# Reading mutations in a nanobody designed against Q9LMT1

The target is the protein with UniProt accession Q9LMT1: MLEKESDLTAMEKPNNKHAADSFSSEDLVSPVKKAKKSEEVSGGGEAVAAVGNREAEEDKPSFVSEEKKEFLVEADVAEDKGARHTMEDVWVVLPDASLDFPGTLRCAHFAIYDGHGGRLAAEFAKKHLHLNVLSAGLPRELLDVKVAKKAILEGFRKTDELLLQKSVSGGWQDGATAVCVWILDQKVFVANIGDAKAVLARSSTTNELGNHTEAGNPLKAIVLTREHKAIYPQERSRIQKSGGVISSNGRLQGRLEVSRAFGDRHFKKFGVSATPDIHAFELTERENFMILGCDGLWEVFGPSDAVGFVQKLLKEGLHVSTVSRRLVKEAVKERRCKDNCTAIVIVFKRV

The starting nanobody, numbered sequentially along its chain, is: QVQLVESGGGLVQAGGSLRLSCAASGSTFSSYAMGWYRQAPGKQRELVAAIYSKGSTRYGDFVKGRFTISRGNAKNTVYLQMNSLSVEDTAVYYCAAEYTTEDSETGFYYTTDYWGQGTQVTVSS

Backbone model:
């Protein structure tokens, strides 16, 4: 208990912790480190395959199993205040997210917390959510999808519970939406509360009917998250049953547009929930990259538009750090996004 | 399935104005963007204007403040007000929209781009 509270206090100052200091010792998001990690993993298979019989060279192609398909995960973030005076978006980029929970499964974690009414709830979620998910039993040795989803669900519940307690004692009115990704080995888990969004870029296949795409080989944009707004039927029903009033502008009590968030303590009694939607999918050769963004990004980019923008830059050979910066720069400078804008680009490279 | 129907094209003298409209049918309210593209003979299709779900707008560089995109009250209709037209604006104008469909088996939302049949705008000198 006491050590967790001192950790909370330490977290409150790391705006300098804009991950630069956290990344400096590891710098695992750098493409060089990810590329070297991929090379280390991929470097052993061919030598083993050479152990065959006398005619092994002729027999290698017919008896050599498919290469183990591994992914190098490269990611980076960019952020901009837009036209606001403050920055209430908070982010996490952890290509190695094991922390003090070692195991044989790869564990990566990425998140955007879009703060409203201040950044205190977003900063609290950054400090506590992933730790709470790990402590709730996120698999570290054997992948079990149900166990992983349960740990994520409990992590959200616990994080909000602790945040609400802190909000009472500290007088906090803050809230935050979240879009979160965990990668365990080759399975991706996406969890969200609110209106931040995750979009996957997946290779198109030629339709079995032989149809062609207009742009040759465009990537298809797949929206992995559902927005939680007070006006949507399931959310509206929960809010109204709790005595909440949704005004003509679509806001709960005339104030809160989102129906799910961390914090927002005065709205929890009206049915605002921190319960996430959770989806999972397997990484295959088709999944090229993901874009996580706060609502500011998606205000000026449709999903297909953003995927096309990122795909073009990646095809030009640009590093993911440049790609994320250019995506946010386009949103803010060229497309005049007025809100805080934060994007994480997560690239899956086959080795 | 979403269908887009354009109207308002036609013949106009240089310096004149036209207002294009596009009505979407068969959709839910989950559109991410709607807009207008144009294609002149022998040229590539190019963006004229786009309007996003929260009301932000974007224009092609050639518009130079002459055109205005807006969304109708029903949000399934978009308009393009075109002023100060010149001969270079002669083209087929296409409405386009990006909509989403939930895949009930996966729970993911696939995006699909929809295009209208196009409406001819001809600007005479």
């Amino acid at each position: 208990m006491l050590e967790k509270e001192s950790d909370l206090t330490a977290m409150e100052k790391p705006n300098n912790k804009h991950a630069a200091d956290s990344f400096s010792s590891e710098d695992l998001v750098s493409p060089v480190k990810k590329a070297k990690k991929s090379e280390e993993v991929s470097g052993g298979g061919e030598a083993v395959a050479a152990v065959g019989n006398r005619e092994a060279e002729e027999d290698k192609p017919s008896f050599v199993s498919e290469e183990k398909k591994e992914f190098l995960v490269e990611a980076d973030v960019a952020e901009d205040k837009g036209a606001r005076h403050t920055m209430e978006d908070v982010w996490v980029v952890l290509p190695d997210a094991s922390l003090d929970f070692p195991g044989t499964l790869r564990c990566a974690h990425f998140a955007i917390y879009d703060g409203h009414g201040g950044r205190l709830a977003a900063e609290f979620a950054k400090k506590h959510l992933h730790l709470n998910v790990l402590s709730a039993g996120l698999p570290r040795e054997l992948l079990d999808v149900k166990v992983a989803k349960k740990a994520i669900l409990e992590g959200f519940r616990k994080t909000d519970e602790l945040l609400l307690q802190k909000s009472v004692s500290g007088g906090w009115q803050d809230g935050a939406t979240a879009v979160c990704v965990w990668i365990l080995d080759q399975k991706v888990f996406v969890a969200n509360i609110g209106d931040a969004k995750a979009v996957l870029a997946r290779s198109s296949t030629t339709n079995e009917l032989g149809n062609h795409t207009e742009a040759g080989n465009p990537l298809k944009a797949i929206v992995l998250t559902r927005e939680h707004k007070a006006i949507y039927p399931q959310e509206r029903s929960r809010i109204q049953k709790s005595g909440g009033v949704i005004s003509s502008n679509g806001r709960l009590q005339g104030r809160l547009e989102v129906s799910r968030a961390f914090g927002d303590r005065h709205f929890k009694k009206f049915g605002v929930s921190a319960t996430p939607d959770i989806h999972a999918f397997e990484l295959t050769e088709r999944e090229n990259f993901m874009i996580l963004g706060c609502d500011g990004l998606w205000e000026v980019f449709g999903p297909s538009d953003a995927v096309g923008f990122v795909q073009k830059l990646l095809k030009e050979g640009l590093h993911v750090s440049t790609v994320s910066r250019r995506l946010v720069k386009e949103a803010v400078k060229e497309r005049r996004c007025k809100d805080n804008c934060t994007a994480i680009v997560i690239v899956f490279k086959r080795v | 399935q979403v269908q887009l129907v354009e109207s308002g094209g036609g013949l106009v003298q240089a310096g004149g104005s036209l207002r294009l409209s596009c009505a979407a049918s068969g959709s839910t309210f989950s559109s991410y963007a709607m807009g207008w593209y144009r294609q002149a003979p022998g040229k590539q299709r190019e963006l004229v204007a786009a309007i996003y779900s929260k009301g932000s707008t974007r224009y092609g560089d050639f518009v130079k403040g002459r055109f205005t995109i807006s969304r109708g009250n029903a949000k399934n209709t978009v308009y393009l007000q075109m002023n100060s037209l010149s001969v270079e604006d002669t083209a087929v104008y296409y409405c386009a929209a990006e909509y989403t469909t939930e895949d009930s088996e996966t729970g993911f939302y696939y995006t699909t781009d929809y295009w209208g049949q196009g409406t001819q705008v001809t600007v005479s000198s």

All structures and binding effects here are computed predictions, not experimental measurements.

## Mutant 1

The starting nanobody has no reliable pose, so its contacts are unknown. Should S27F/Y99V/F108W/T112E, in CDR1 and CDR3, go into affinity maturation?

Yes; it is predicted to boost binding and becomes the baseline. Only Trp108 makes lasting contact, against target Arg202, Ile222, Leu224 and Phe281. Its broad ring plausibly suits this largely hydrophobic patch, though its contribution is not isolated.

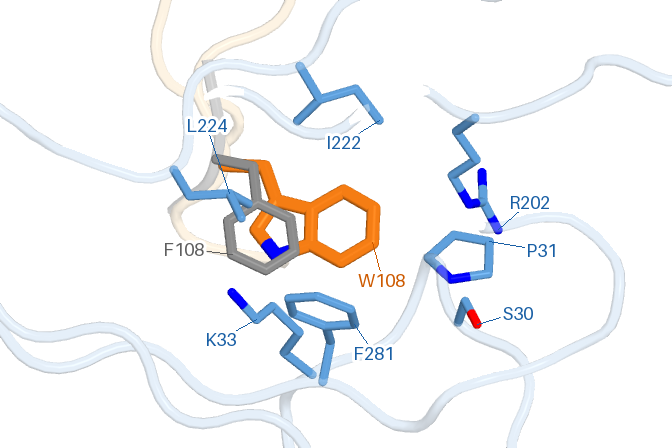
F108W is shown near target Arg202, Ile222, Leu224 and Phe281, with the old side chain gray, the new one orange and target residues blue. Only one of the repeated predictions is pictured each time, with dashes for its possible hydrogen bonds; the discussion ignores those that don't recur across predictions.

## Mutant 2

CDR1's Ser31 hydrogen-bonds to target Tyr232, while CDR3's Thr101, Glu105 and Asp113 lack stable partners. Does S31R/T101K/E105A/D113Y affect binding?

It seems to: predicted binding improves, and the mutations are kept. Arg31 rests against target Tyr232 and Tyr113 against target Ser304. The pose shifts, bringing binder Tyr110 onto target Lys220, so rearranged packing may contribute.

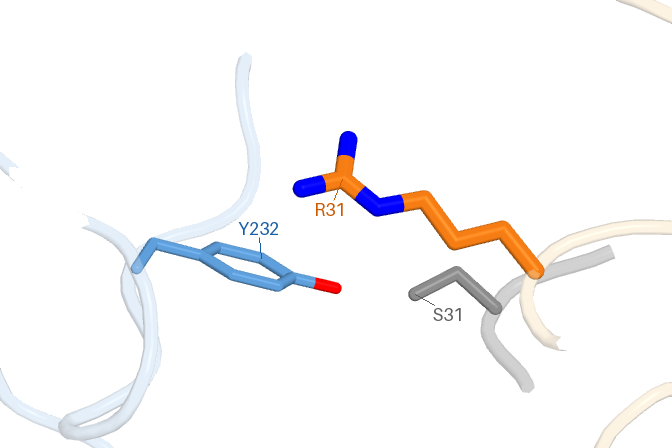
S31R is shown beside target Tyr232.

## Mutant 3

In CDR3, Trp108 covers target Leu200, Ile222 and Phe281, and Glu112 forms a salt bridge with target Lys220. Is W108A/E112H likely to harm binding?

Yes, severely, according to the prediction, so it is dropped. No dependable pose remains, perhaps because the large ring and the negative charge disappear together.

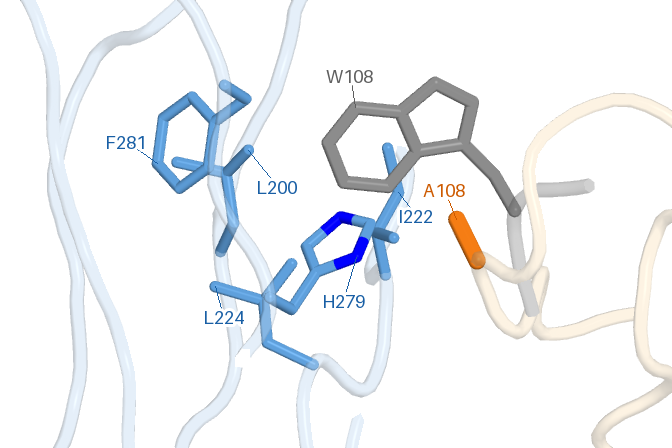
W108A is shown with target Leu200, Ile222 and Phe281.

## Mutant 4

CDR3's Thr100 touches target Val223, while Ala105 and Thr106 in the same loop have no regular contacts. Should T100E/A105E/T106M be carried forward?

Yes; modelled binding improves, making this the baseline. In a shifted pose, Glu100 still touches target Val223 and adds salt bridges to Lys197 and Arg226. Charge pairing may explain part of the group's gain.

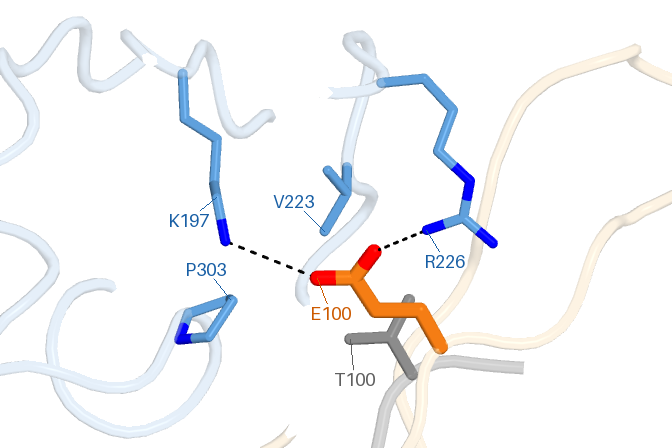
T100E is shown among target Lys197, Val223 and Arg226.

## Mutant 5

In CDR2, Tyr52 contacts target Glu299, Val300 and Phe301, and Lys54 pairs with target Asp195, Glu257 and Asp295. In CDR3, Trp108 covers the hydrophobic patch, while Glu98 and Thr111 hydrogen-bond to target Ser304. Does Y52M/K54Y/E98Y/W108Q/T111V change binding?

It seems to: predicted binding weakens sharply, and the baseline stays. The pose becomes uncertain, probably because packing, salt bridges and hydrogen bonds are disturbed at once.

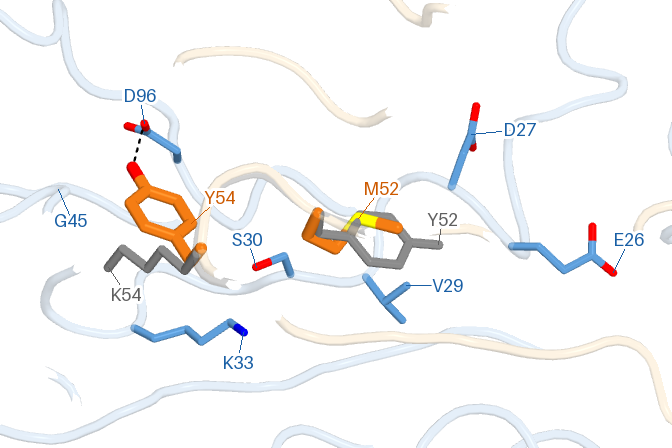
K54Y/Y52M is shown near target Glu26, Asp27 and Val29, with the old binder overlaid on the new pose.

## Mutant 6

CDR1's Arg31 touches target Tyr232 but sits near the similarly charged Arg226, and CDR3's Trp108 covers the hydrophobic patch. Binder Phe27, Lys101 and Met106 lack stable partners. Is F27S/R31D/K101V/M106T/W108F likely to be harmful?

No, it is predicted to help and is adopted. In a different pose, Phe108 meets target Ile222, Leu224 and His279, and Thr106 meets target Arg202. Binder Asp31 has no lasting contact, but relief of charge repulsion may contribute.

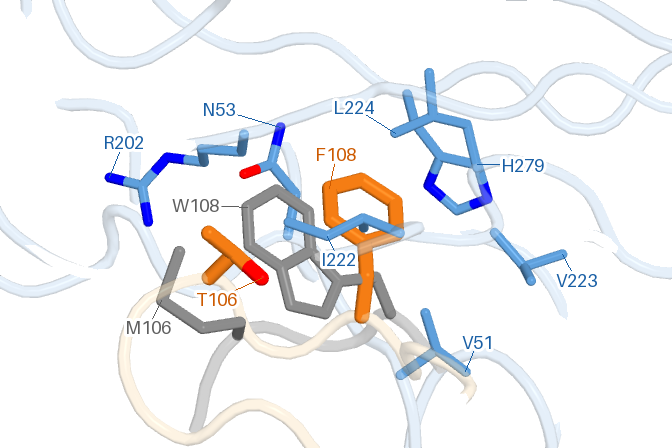
W108F/M106T is shown with target Arg202, Ile222, Leu224 and His279.

## Mutant 7

CDR1's Tyr32 touches target Pro303. In CDR3, Glu98 hydrogen-bonds to target Ser304, Glu112 grazes it, Asp103 pairs with target Lys220, and Glu100 now lacks a partner. Should Y32E/E98L/E100K/D103E/E112Q go into affinity maturation?

No; it is expected to undermine binding badly, and no credible pose emerges. Leucine cannot supply glutamate's side-chain hydrogen bonds, and lysine may be unwelcome near basic target residues, but these causes cannot be separated.

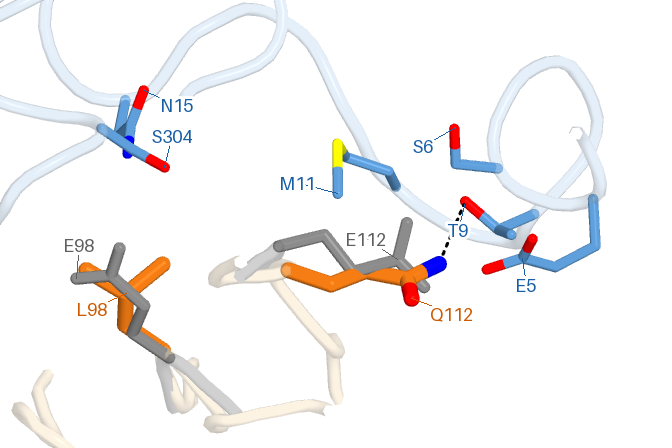
E98L/E112Q is shown near target Met11, Asn15 and Ser304, with the old binder overlaid on the new pose.

## Mutant 8

Neither CDR1's Asp31 nor CDR3's Ser104 consistently touches the target. Does D31S/S104D affect binding?

It may: predicted binding probably weakens, so the baseline stands. The pose shifts, but neither new residue finds a partner, leaving the result unexplained.

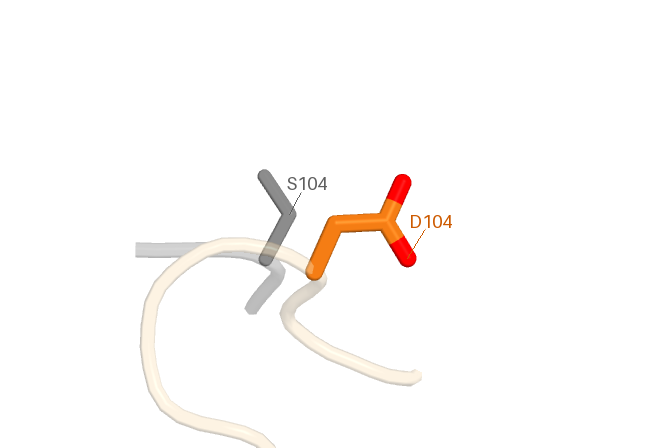
S104D is shown with the old binder overlaid on the new pose and no target residue nearby.

## Mutant 9

CDR3's Tyr109 hydrogen-bonds to target Val223, backbone to backbone, while binder Asp31 and Val101 lack partners. Is D31S/V101T/Y109W likely to hurt binding?

No, it is predicted to be neutral, and the baseline is unchanged. Trp109 keeps the backbone bond and adds packing against target residues including His18, Val223 and Arg226. Extra contact need not mean better predicted binding.

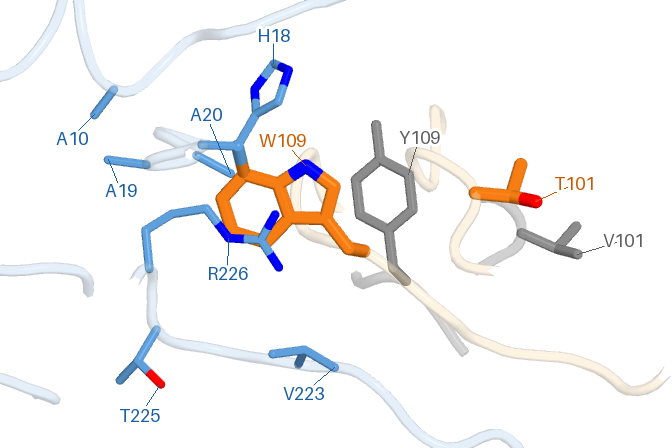
Y109W/V101T is shown near target His18, Val223 and Arg226, with the old binder overlaid on the new pose.

## Mutant 10

Binder Tyr32 leans on target Pro303. In CDR3, Phe108 occupies the hydrophobic patch, Glu112 brushes target Ser304, and Glu100 and Glu102 lack regular contacts. Should Y32I/E100W/E102Y/F108M/E112M be kept?

No; computed binding is far poorer, with no trustworthy pose. Losing established aromatic contacts while stripping negative charge from CDR3 may be responsible.

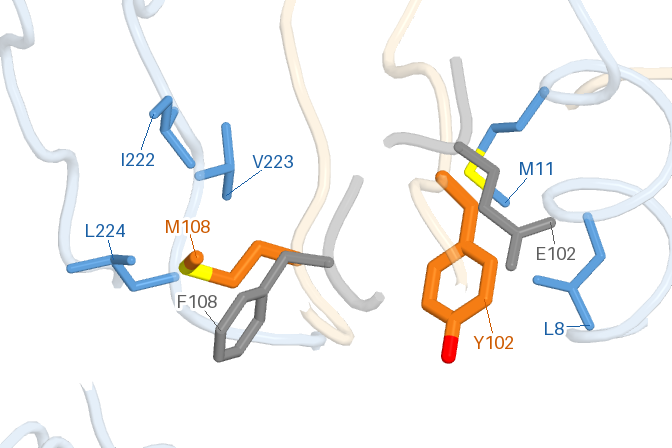
F108M/E102Y is shown near target Ile222, Val223 and Leu224, with the old binder overlaid on the new pose.

## Mutant 11

Asp31 and Gly35, both in CDR1, make no sustained target contact. Does D31S/G35S alter binding?

It seems to: predicted binding falls steeply, and the mutant is discarded. No reliable pose survives, which the contacts do not explain. Mutants 8 and 9 retain a pose with D31S, hinting that the nanobody may need glycine's small size at 35, although G35S is never tested alone.

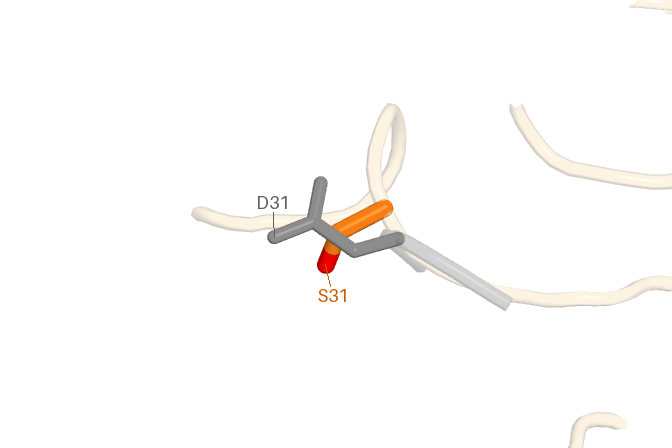
D31S is shown with no target residue close enough to draw.

## Mutant 12

Binder Tyr109 has its backbone bond to target Val223, while CDR1's Thr28 and Asp31 and CDR3's Val101 and Ser104 lack partners. Is T28I/D31S/V101T/S104E/Y109W likely to be harmful?

No, it is predicted to be beneficial and becomes the baseline. Trp109 retains the bond and lies against target Val223 and Arg226, while binder Lys54 loses its salt bridge to target Asp295. Only T28I/S104E distinguishes this from mutant 9, suggesting that the pair matters here, though neither residue makes a lasting contact to explain why.

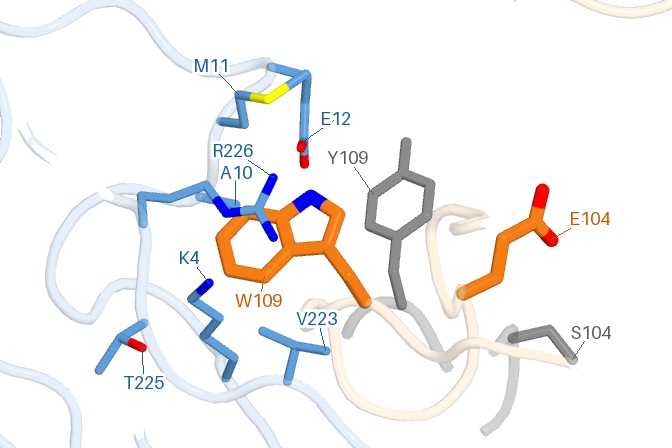
Y109W/S104E is shown with target Val223, Thr225 and Arg226.

## Mutant 13

In CDR3, Gly107 has no stable partner, and Trp109 lies against target Val223 and Arg226. Should G107N/W109Y go forward?

No; modelled binding is probably weaker. Asn107 hydrogen-bonds to target Ser22, and Tyr109 to target Asn15 while keeping its backbone bond. These polar contacts may not repay the lost tryptophan packing.

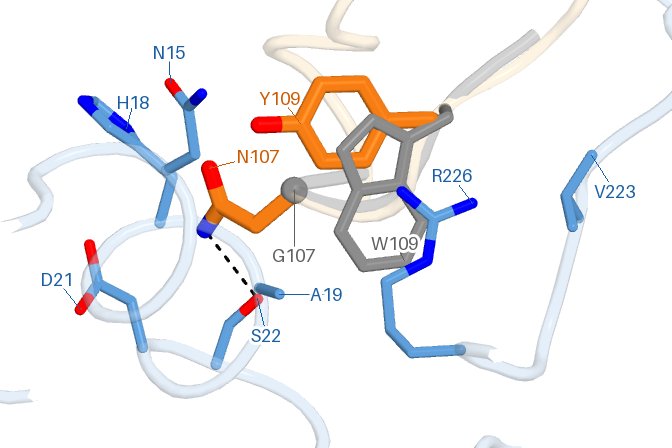
W109Y/G107N is shown with target Asn15, Ser22, Val223 and Arg226.

## Mutant 14

In CDR3, Gly107 lacks a partner, Phe108 sits on the hydrophobic patch, and Thr111 hydrogen-bonds to target Ala221 and Ser304. Does G107Q/F108Y/T111L affect binding?

It seems to: predicted binding weakens greatly, so the baseline holds. No convincing pose is found. Leucine lacks threonine's hydrogen-bonding hydroxyl, and the larger side chains may crowd the interface.

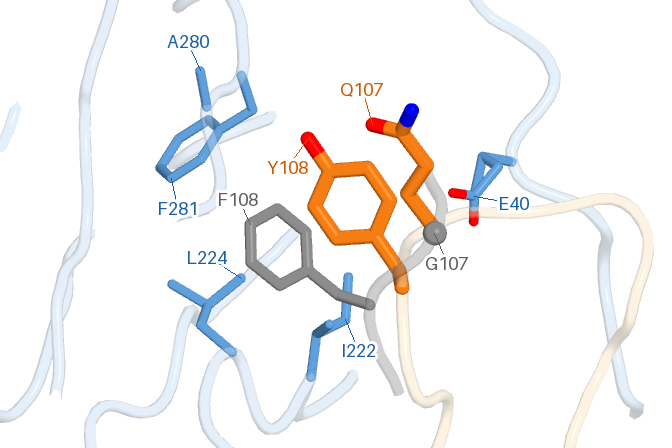
F108Y/G107Q is shown near target Ile222, Leu224 and Phe281, with the old binder overlaid on the new pose.

## Mutant 15

CDR2's Ala50 makes no persistent target contact. Is A50V likely to damage binding?

No, it is predicted to be neutral and is not retained. Val50 also lacks a partner. The shifted pose restores binder Lys54's salt bridge to target Asp295, without evident benefit.

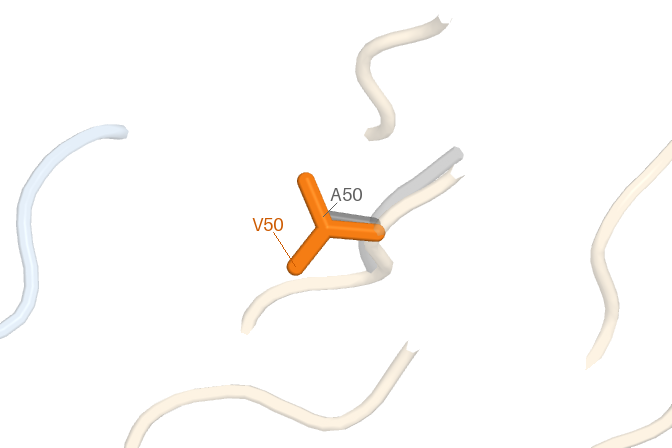
A50V is shown with no target residue nearby.

## Mutant 16

CDR1's Phe29 and the framework's Gly60 and Phe62 have no regular target contacts. Should F29E/G60A/F62S go into affinity maturation?

Yes; it is predicted to boost binding slightly and is kept. The pose shifts, but the new residues gain no stable contacts that account for the improvement.

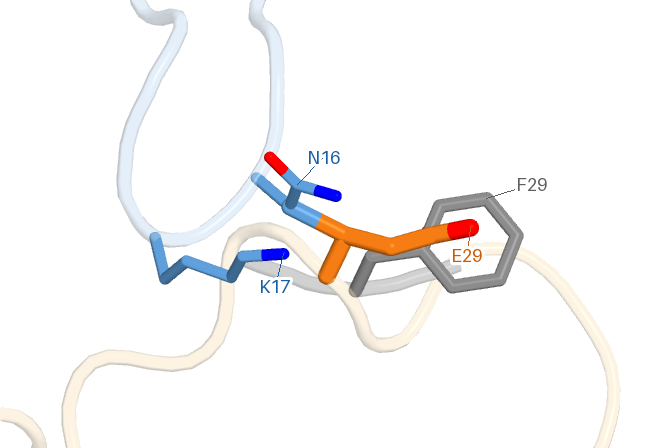
F29E is shown near target Asn16 and Lys17.

## What this target wants

Mutant 16 is the best design overall, with a confidently modelled interface and far better predicted binding than the start: QVQLVESGGGLVQAGGSLRLSCAASGSIESSYAMGWYRQAPGKQRELVAAIYSKGSTRYADSVKGRFTISRGNAKNTVYLQMNSLSVEDTAVYYCAAEVETEDEETGFWYTEYYWGQGTQVTVSS

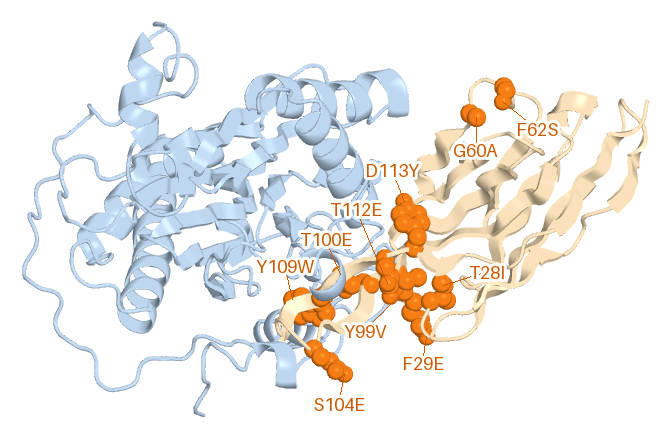
The final complex is shown with the target pale blue, the binder pale orange and side chains that differ from the start as orange spheres.

The predictions favor an interface carried mainly by CDR3. Position 108 suits phenylalanine or tryptophan against target Ile222, Leu224 and Phe281. Binder Trp109 and Thr111 make backbone hydrogen bonds to the target strand at Val223 and Ala221, with binder Tyr110 packing between them. The binder's Glu98 carboxylate and Thr111 hydroxyl suit hydrogen bonding to target Ser304.

Around this core, the predictions favor complementary charges and aromatic packing. Binder Glu100, Asp103 and Glu105 pair with target Arg226, Lys220 and Arg202 respectively, and binder Arg58 pairs with target Glu330. Binder Tyr32 and Tyr52 cover the target from Glu299 to Pro303.

The predictions disfavor combinations that remove the ring at 108, put hydrophobic residues at 98 or 111, or replace Gly35. Each warning comes from mutations made together, so it marks a position to treat cautiously without proving that any single change is responsible.